Changes to a minibinder against a Eubacteriales amino acid racemase

The target was an amino acid racemase from Eubacteriales.

Target sequence: MNNQNSHISIGILAGMGPRSTTPFLELVLDQCQIQYGAKDDIDYPHMVVYALPTPYYVDRVNDDRALGQSIIEGTKRLASFGVDYIAIPCNTAHKYYNDIQKNVHTKVLNIIDVTLKNIPKHGKVTVLATETTMETYLYQKGILENGGQYKFVHSWQKQVNAIIAMCKDAEDKNKRLQCWQQLMKDIQEEGVRHVVVACTDLTMLIEENSTLNYIDSSMALAEAVVQEYVKRKKIKQK

Starting binder sequence: MSGYFKRKGDDILFLVEEIDDEGKAYSGVLFKEDIFYKATFSKEEFEENFEKVDKEVYKEYGVEEFLEVLEEVYEKLRR

Predicted complex (target, then binder):
Amino acid sequence: MNNQNSHISIGILAGMGPRSTTPFLELVLDQCQIQYGAKDDIDYPHMVVYALPTPYYVDRVNDDRALGQSIIEGTKRLASFGVDYIAIPCNTAHKYYNDIQKNVHTKVLNIIDVTLKNIPKHGKVTVLATETTMETYLYQKGILENGGQYKFVHSWQKQVNAIIAMCKDAEDKNKRLQCWQQLMKDIQEEGVRHVVVACTDLTMLIEENSTLNYIDSSMALAEAVVQEYVKRKKIKQK
Amino acid sequence: MSGYFKRKGDDILFLVEEIDDEGKAYSGVLFKEDIFYKATFSKEEFEENFEKVDKEVYKEYGVEEFLEVLEEVYEKLRR
């Protein structure tokens, strides 16, 4: 009589980018404390974290087939551990969400869907993401459908690309912060108050005392991960 | 049914997505000063203030691709 199958286990397909992994895990643990009062080590969920290196490049044309296949294969490997559901803290990976979900029986949470729930209905909103994520138009469409106003100045994408490259290139943290602060200033000068941070590599740059309202996709996913855990825990106790 | 429009005398673009069954209201996506948002105009407001333009006009504002994506999605939902 083994109770190991009664435990709820969470799969996290991490490593995209590699430096976003530990900040995301910290957000999940914080949510355990917030949502159900986790205190002792035993109160925290079983987790399998698979940090997947992928052929994604900021400074060159990506091989879409190779990138998508790598993520699908990594998700299948993570699913083979028998986790109850999977989170993928990477907005760019969600370009392939439908193909990923078709290839595993395990439920995969959708970072874009959970982030859209937190976007204000009647505000001026912008989105900071990789070009791959921006070109899905899923965030922009969701903002409009919520009744918000979407604003994006074309030159901001070059700034975002440079900042992401600095996160991946181990650039000087001071230069990276200065570029981020300049971008935030430019956004404020255009009258934008709400910023969707839709790249998990950018989460670490969010400043606590900013006048901007950040809607961070990493935080939204971490919230959803723990909400799903609580829901499943209640169902299993019945 | 849908179409690409521009306000007379300025750089405001309007992608018409829907005209109500009685032809009294035009709904769609407005683009003004790097901002996109949903808008609805009465037939009178629309006909007075907007003129149809070639899709190529939208390329000058860098918005053609997003508006094409929106147009395609709404067409699929109507089917």

All structures, and all judgments of whether a change raised, lowered or preserved binding, were computed rather than measured.

1. The change Phe66→His greatly weakened predicted affinity for the target. In the binder's third helix, Phe66 had rested against the target's Tyr137, Gln140 and Leu144, whereas the mutant could not be placed on the target reliably. The smaller, more polar histidine ring probably suited this largely nonpolar patch poorly. The starting design remained the current lead.

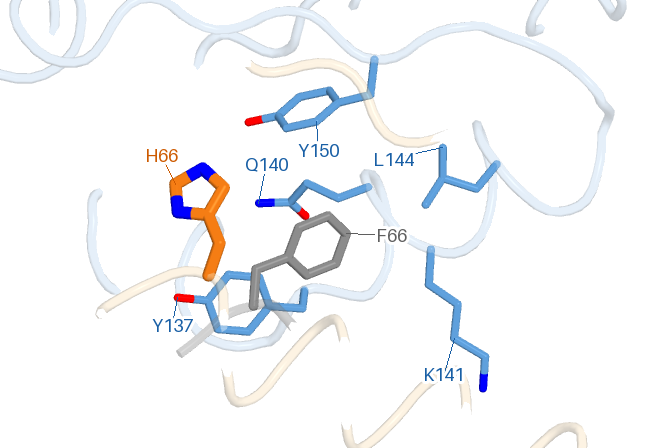
Phe66→His, with the mutant laid onto the earlier pose, showing the old side chain in gray, the new one in orange, and target Tyr137, Gln140, Lys141, Leu144 and Tyr150 in blue. Only one of the repeated predictions is pictured each time, with dashes for its possible hydrogen bonds; the discussion ignores those that don't recur across predictions.

2. For this binder, Ile35→Leu helped modelled binding. Both side chains, on the fourth strand, lay against target Lys124, Gln149 and Lys151, but binder Asp34 gained a contact with target Val153. Leucine branches farther from the backbone than isoleucine, which may have let this segment settle more closely. The mutant became the current lead.

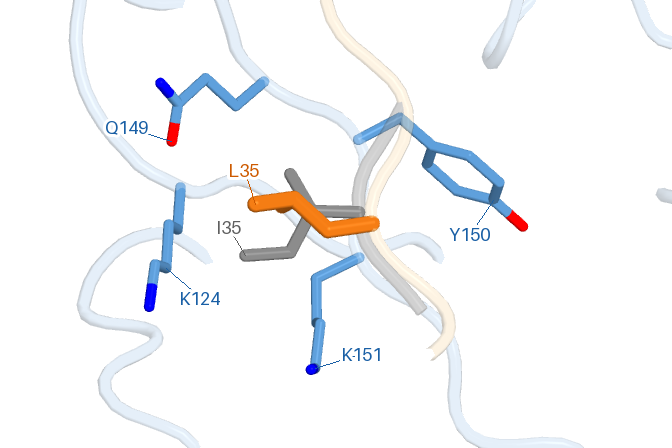
Ile35→Leu beside target Lys124, Gln149, Tyr150 and Lys151.

3. When Glu65→Pro was tried, computed binding dropped. The glutamate, in the third helix, had both leaned on target Tyr137 and hydrogen-bonded to it, while proline only grazed that residue. Losing nearly all of this contact was a plausible cause, and the change was discarded.

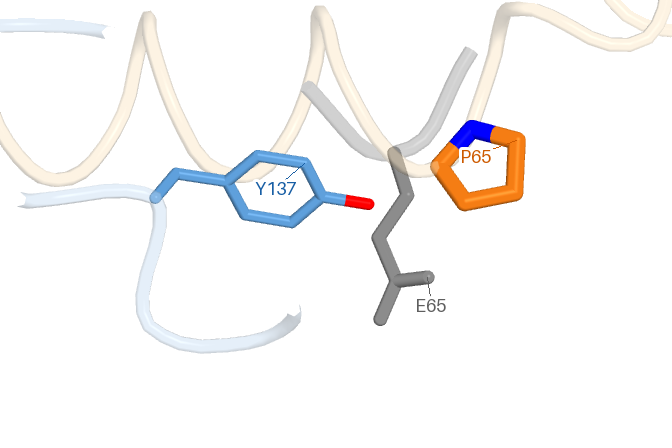
Glu65→Pro beside target Tyr137.

4. The binder bearing Phe66→Trp was predicted to stick far less well than the current lead. Tryptophan kept target Tyr137 and reached Tyr150, but gave up Gln140 and Leu144. Binder Phe36 also left target Leu144, and hydrogen bonds from binder Glu33 and Glu65 to target Lys151 and Tyr137 disappeared. The larger ring apparently unsettled the surrounding interface, so Phe66 stayed.

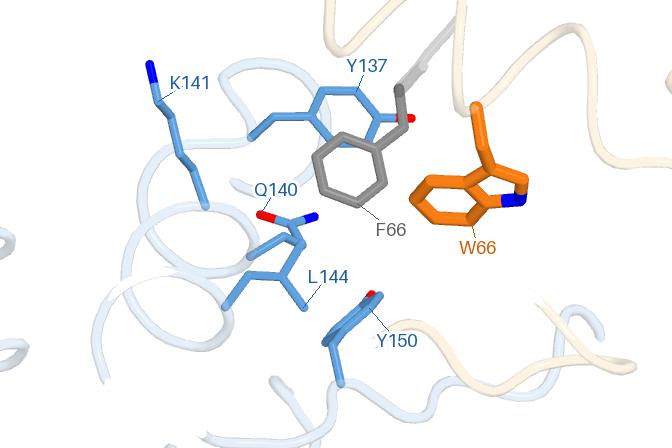
Phe66→Trp among target Tyr137, Gln140, Lys141, Leu144 and Tyr150.

5. For the Leu77→Arg mutant, predicted affinity improved. Leucine at this third-helix position had made no lasting contact with the target. The long, positively charged arginine formed a salt bridge with target Glu145, which probably accounted for the gain. Arg77 joined Leu35 in the current lead.

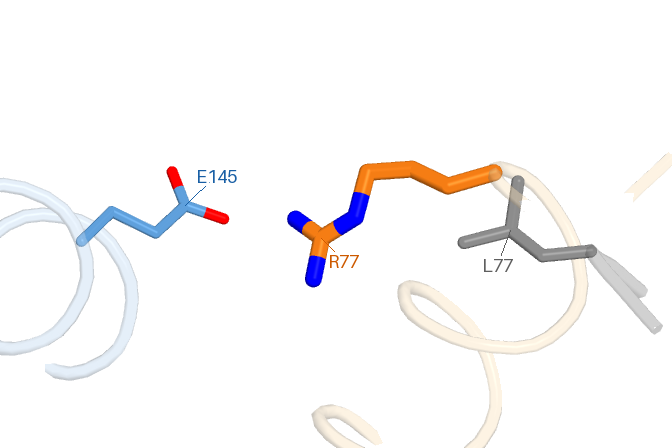
Leu77→Arg beside target Glu145.

6. The change Glu33→Asp left computed affinity about as it was. Either acidic residue in this binder loop made a backbone hydrogen bond with target Lys151, suggesting that the interaction tolerated a shorter side chain. Glu33 was retained.

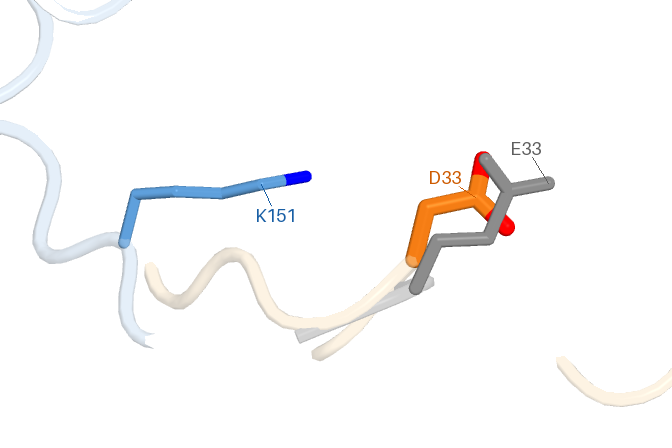
Glu33→Asp beside target Lys151.

7. For this binder, Lys38→Arg and Val73→Thr together helped predicted binding. In the third helix, threonine preserved valine's packing against target Lys141 and added a hydrogen bond to it, as its similar shape and extra hydroxyl allow. On the fourth strand, Lys38 had lain against target Leu144, while arginine only brushed Leu144 and Glu145. The new hydrogen bond may have contributed, but neither change was tested alone. Both were carried forward.

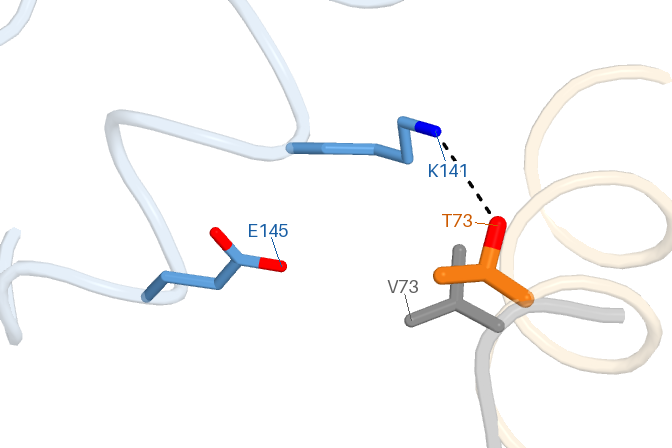
Val73→Thr beside target Lys141 and Glu145.

8. When Asp21→Glu was tried, modelled binding held steady. This binder loop position had no persistent contact with the target before or after, and its negative charge was conserved. The current lead was unchanged.

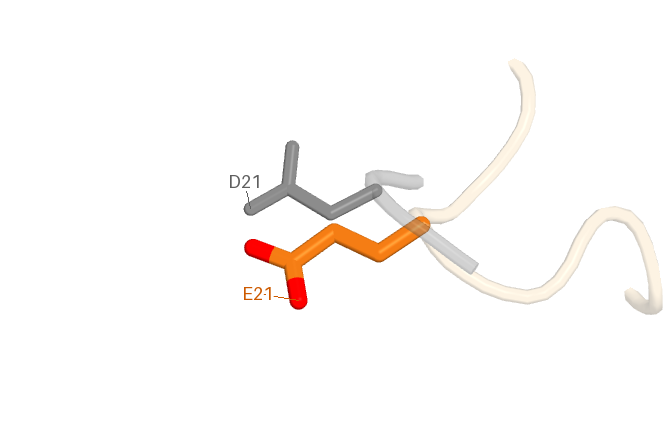
Asp21→Glu, with no target residue near enough to draw.

9. The binder bearing Ser42→Lys was expected to stick about as well as the current lead. Although it lay on the fourth strand, which met the target, position 42 engaged no target residue steadily with either side chain. The added charge apparently found no partner, and the change was set aside.

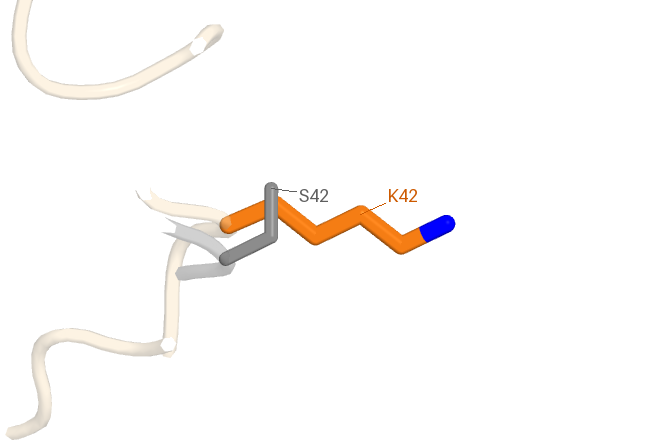
Ser42→Lys, with no target residue close enough to show.

10. For the mutant combining Leu15→Phe, Tyr37→Gln and Leu67→Phe, computed affinity improved. On the fourth strand, Tyr37 had rested against target Gln149; glutamine kept that contact and added a hydrogen bond, a natural pairing for two amides. Binder positions 15, in the second strand, and 67, in the third helix, had no stable target contact in either form. They might have acted through the binder's own fold, so the gain could not be assigned to one change. All three entered the current lead.

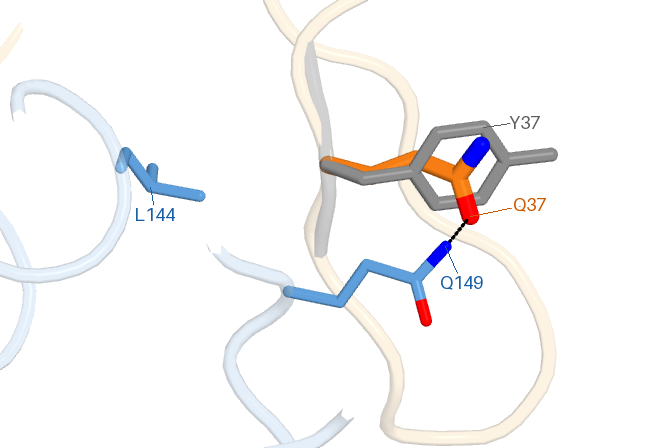
Tyr37→Gln beside target Leu144 and Gln149.

11. The change Phe66→Ile weakened predicted affinity. In the current lead, the phenyl ring spanned target Tyr137, Gln140, Lys141 and Leu144. Isoleucine reached only the first two, and binder Val29 also lost its contact with target Leu144. Nonpolar character alone seemed insufficient without the ring's reach and flat shape, and Phe66 was kept.

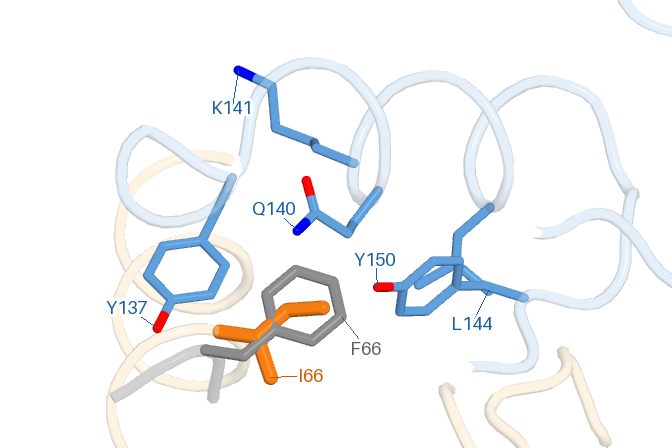
Phe66→Ile among target Tyr137, Gln140, Lys141, Leu144 and Tyr150.

12. For the binder as it now stood, Glu65→Pro was roughly neutral for modelled binding. The hydrogen bond to target Tyr137 was lost, as in mutant 3, but this time proline stayed packed against the tyrosine. That packing, or the interactions gained elsewhere since, may have made the bond dispensable. The change was not adopted.

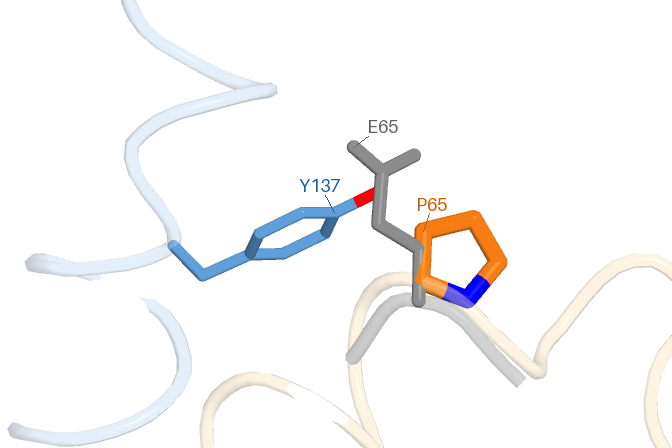
Glu65→Pro in the later binder, beside target Tyr137.

13. When Lys32→Tyr and Glu65→Pro were tried together, predicted binding held steady. Proline again lay against target Tyr137 without glutamate's hydrogen bond. Position 32, on the binder's third strand, formed no lasting target contact as lysine or tyrosine, consistent with an outcome like that of proline alone. Neither change was kept.

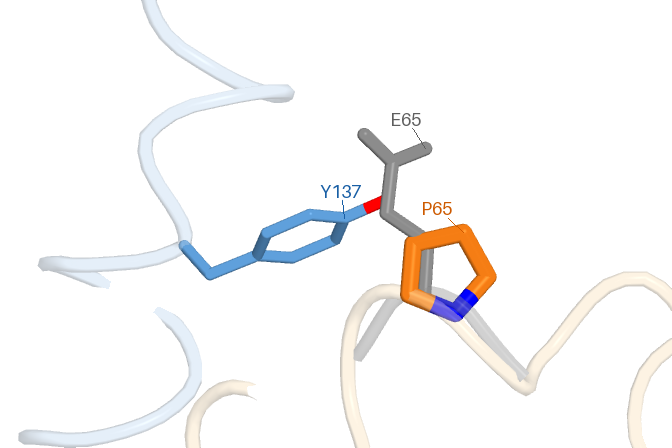
Glu65→Pro in the double mutant, beside target Tyr137.

14. The binder bearing Ile12→Ser was predicted to hold the target about as well as the current lead. Neither residue at this second-strand position touched the target consistently, which probably explained why a smaller, polar side chain mattered little. Ile12 remained.

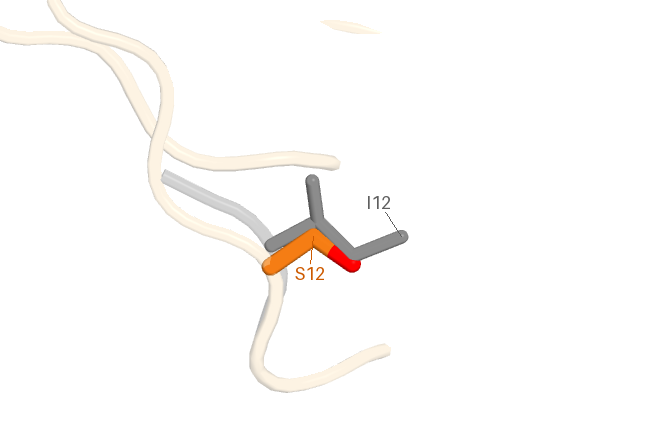
Ile12→Ser, with no target residue within drawing distance.

15. For the mutant combining Glu33→Asn and Phe66→Arg, computed affinity declined sharply, and the binder adopted a different pose. Position 33 exchanged its backbone hydrogen bond with target Lys151 for packing and a backbone hydrogen bond with target Asn118, plus a hydrogen bond to target Asn213. Arg66 lay against target Ile34 and Gln35, having left the patch around Tyr137 and Leu144. A charge probably suited that patch poorly, although the two changes were not separated. Both were discarded.

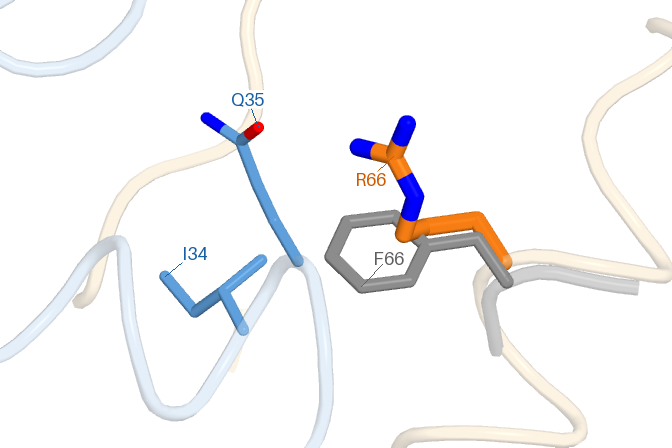
Phe66→Arg beside target Ile34 and Gln35, with the old binder laid onto the new pose.

The best design overall was mutant 10, which carried Leu15→Phe, Ile35→Leu, Tyr37→Gln, Lys38→Arg, Leu67→Phe, Val73→Thr and Leu77→Arg. It was predicted to bind far better than the starting design, and its interface was modelled with confidence.

Final binder sequence: MSGYFKRKGDDILFFVEEIDDEGKAYSGVLFKEDLFQRATFSKEEFEENFEKVDKEVYKEYGVEEFFEVLEETYEKRRR

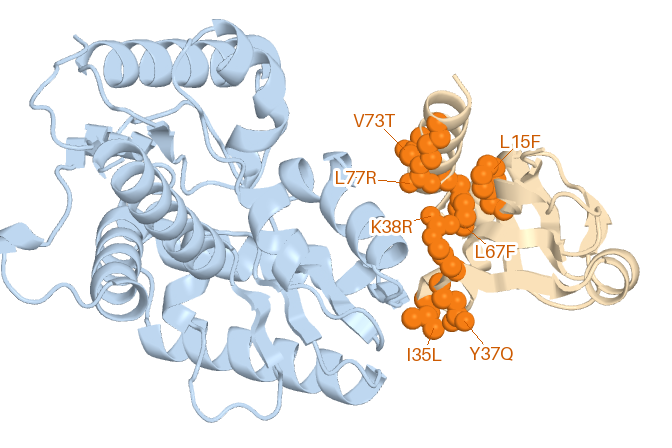
The final complex, with the target in pale blue, the binder in pale orange, and side chains that differ from the start as orange spheres.

The predictions favored a binder that met this target with a strand and a helix. Along the fourth strand and its preceding loop, binder Asp34 and Phe36 paired backbone to backbone with target Phe152 and Tyr150, while the nonpolar Val29 and Phe36 of the binder covered target Leu144; these binder positions were never varied. Leucine was preferred to isoleucine at binder position 35. Binder Gln37 hydrogen-bonded to target Gln149, and in the final model Arg38 bonded to the backbone of target Leu144, though each was favored only as part of a combination.

On the helix, the predictions called above all for phenylalanine at position 66, with arginine at 77 to pair with target Glu145. Binder Thr73, also introduced in a combination, offered target Lys141 a small polar partner. Binder Glu65 and Val69 lay against target Tyr137, and proline at 65 was tolerated only in the later binder, where it kept that packing. The clearest thing to avoid was replacing Phe66, since every mutant with a smaller, larger or charged side chain there was predicted to bind less well.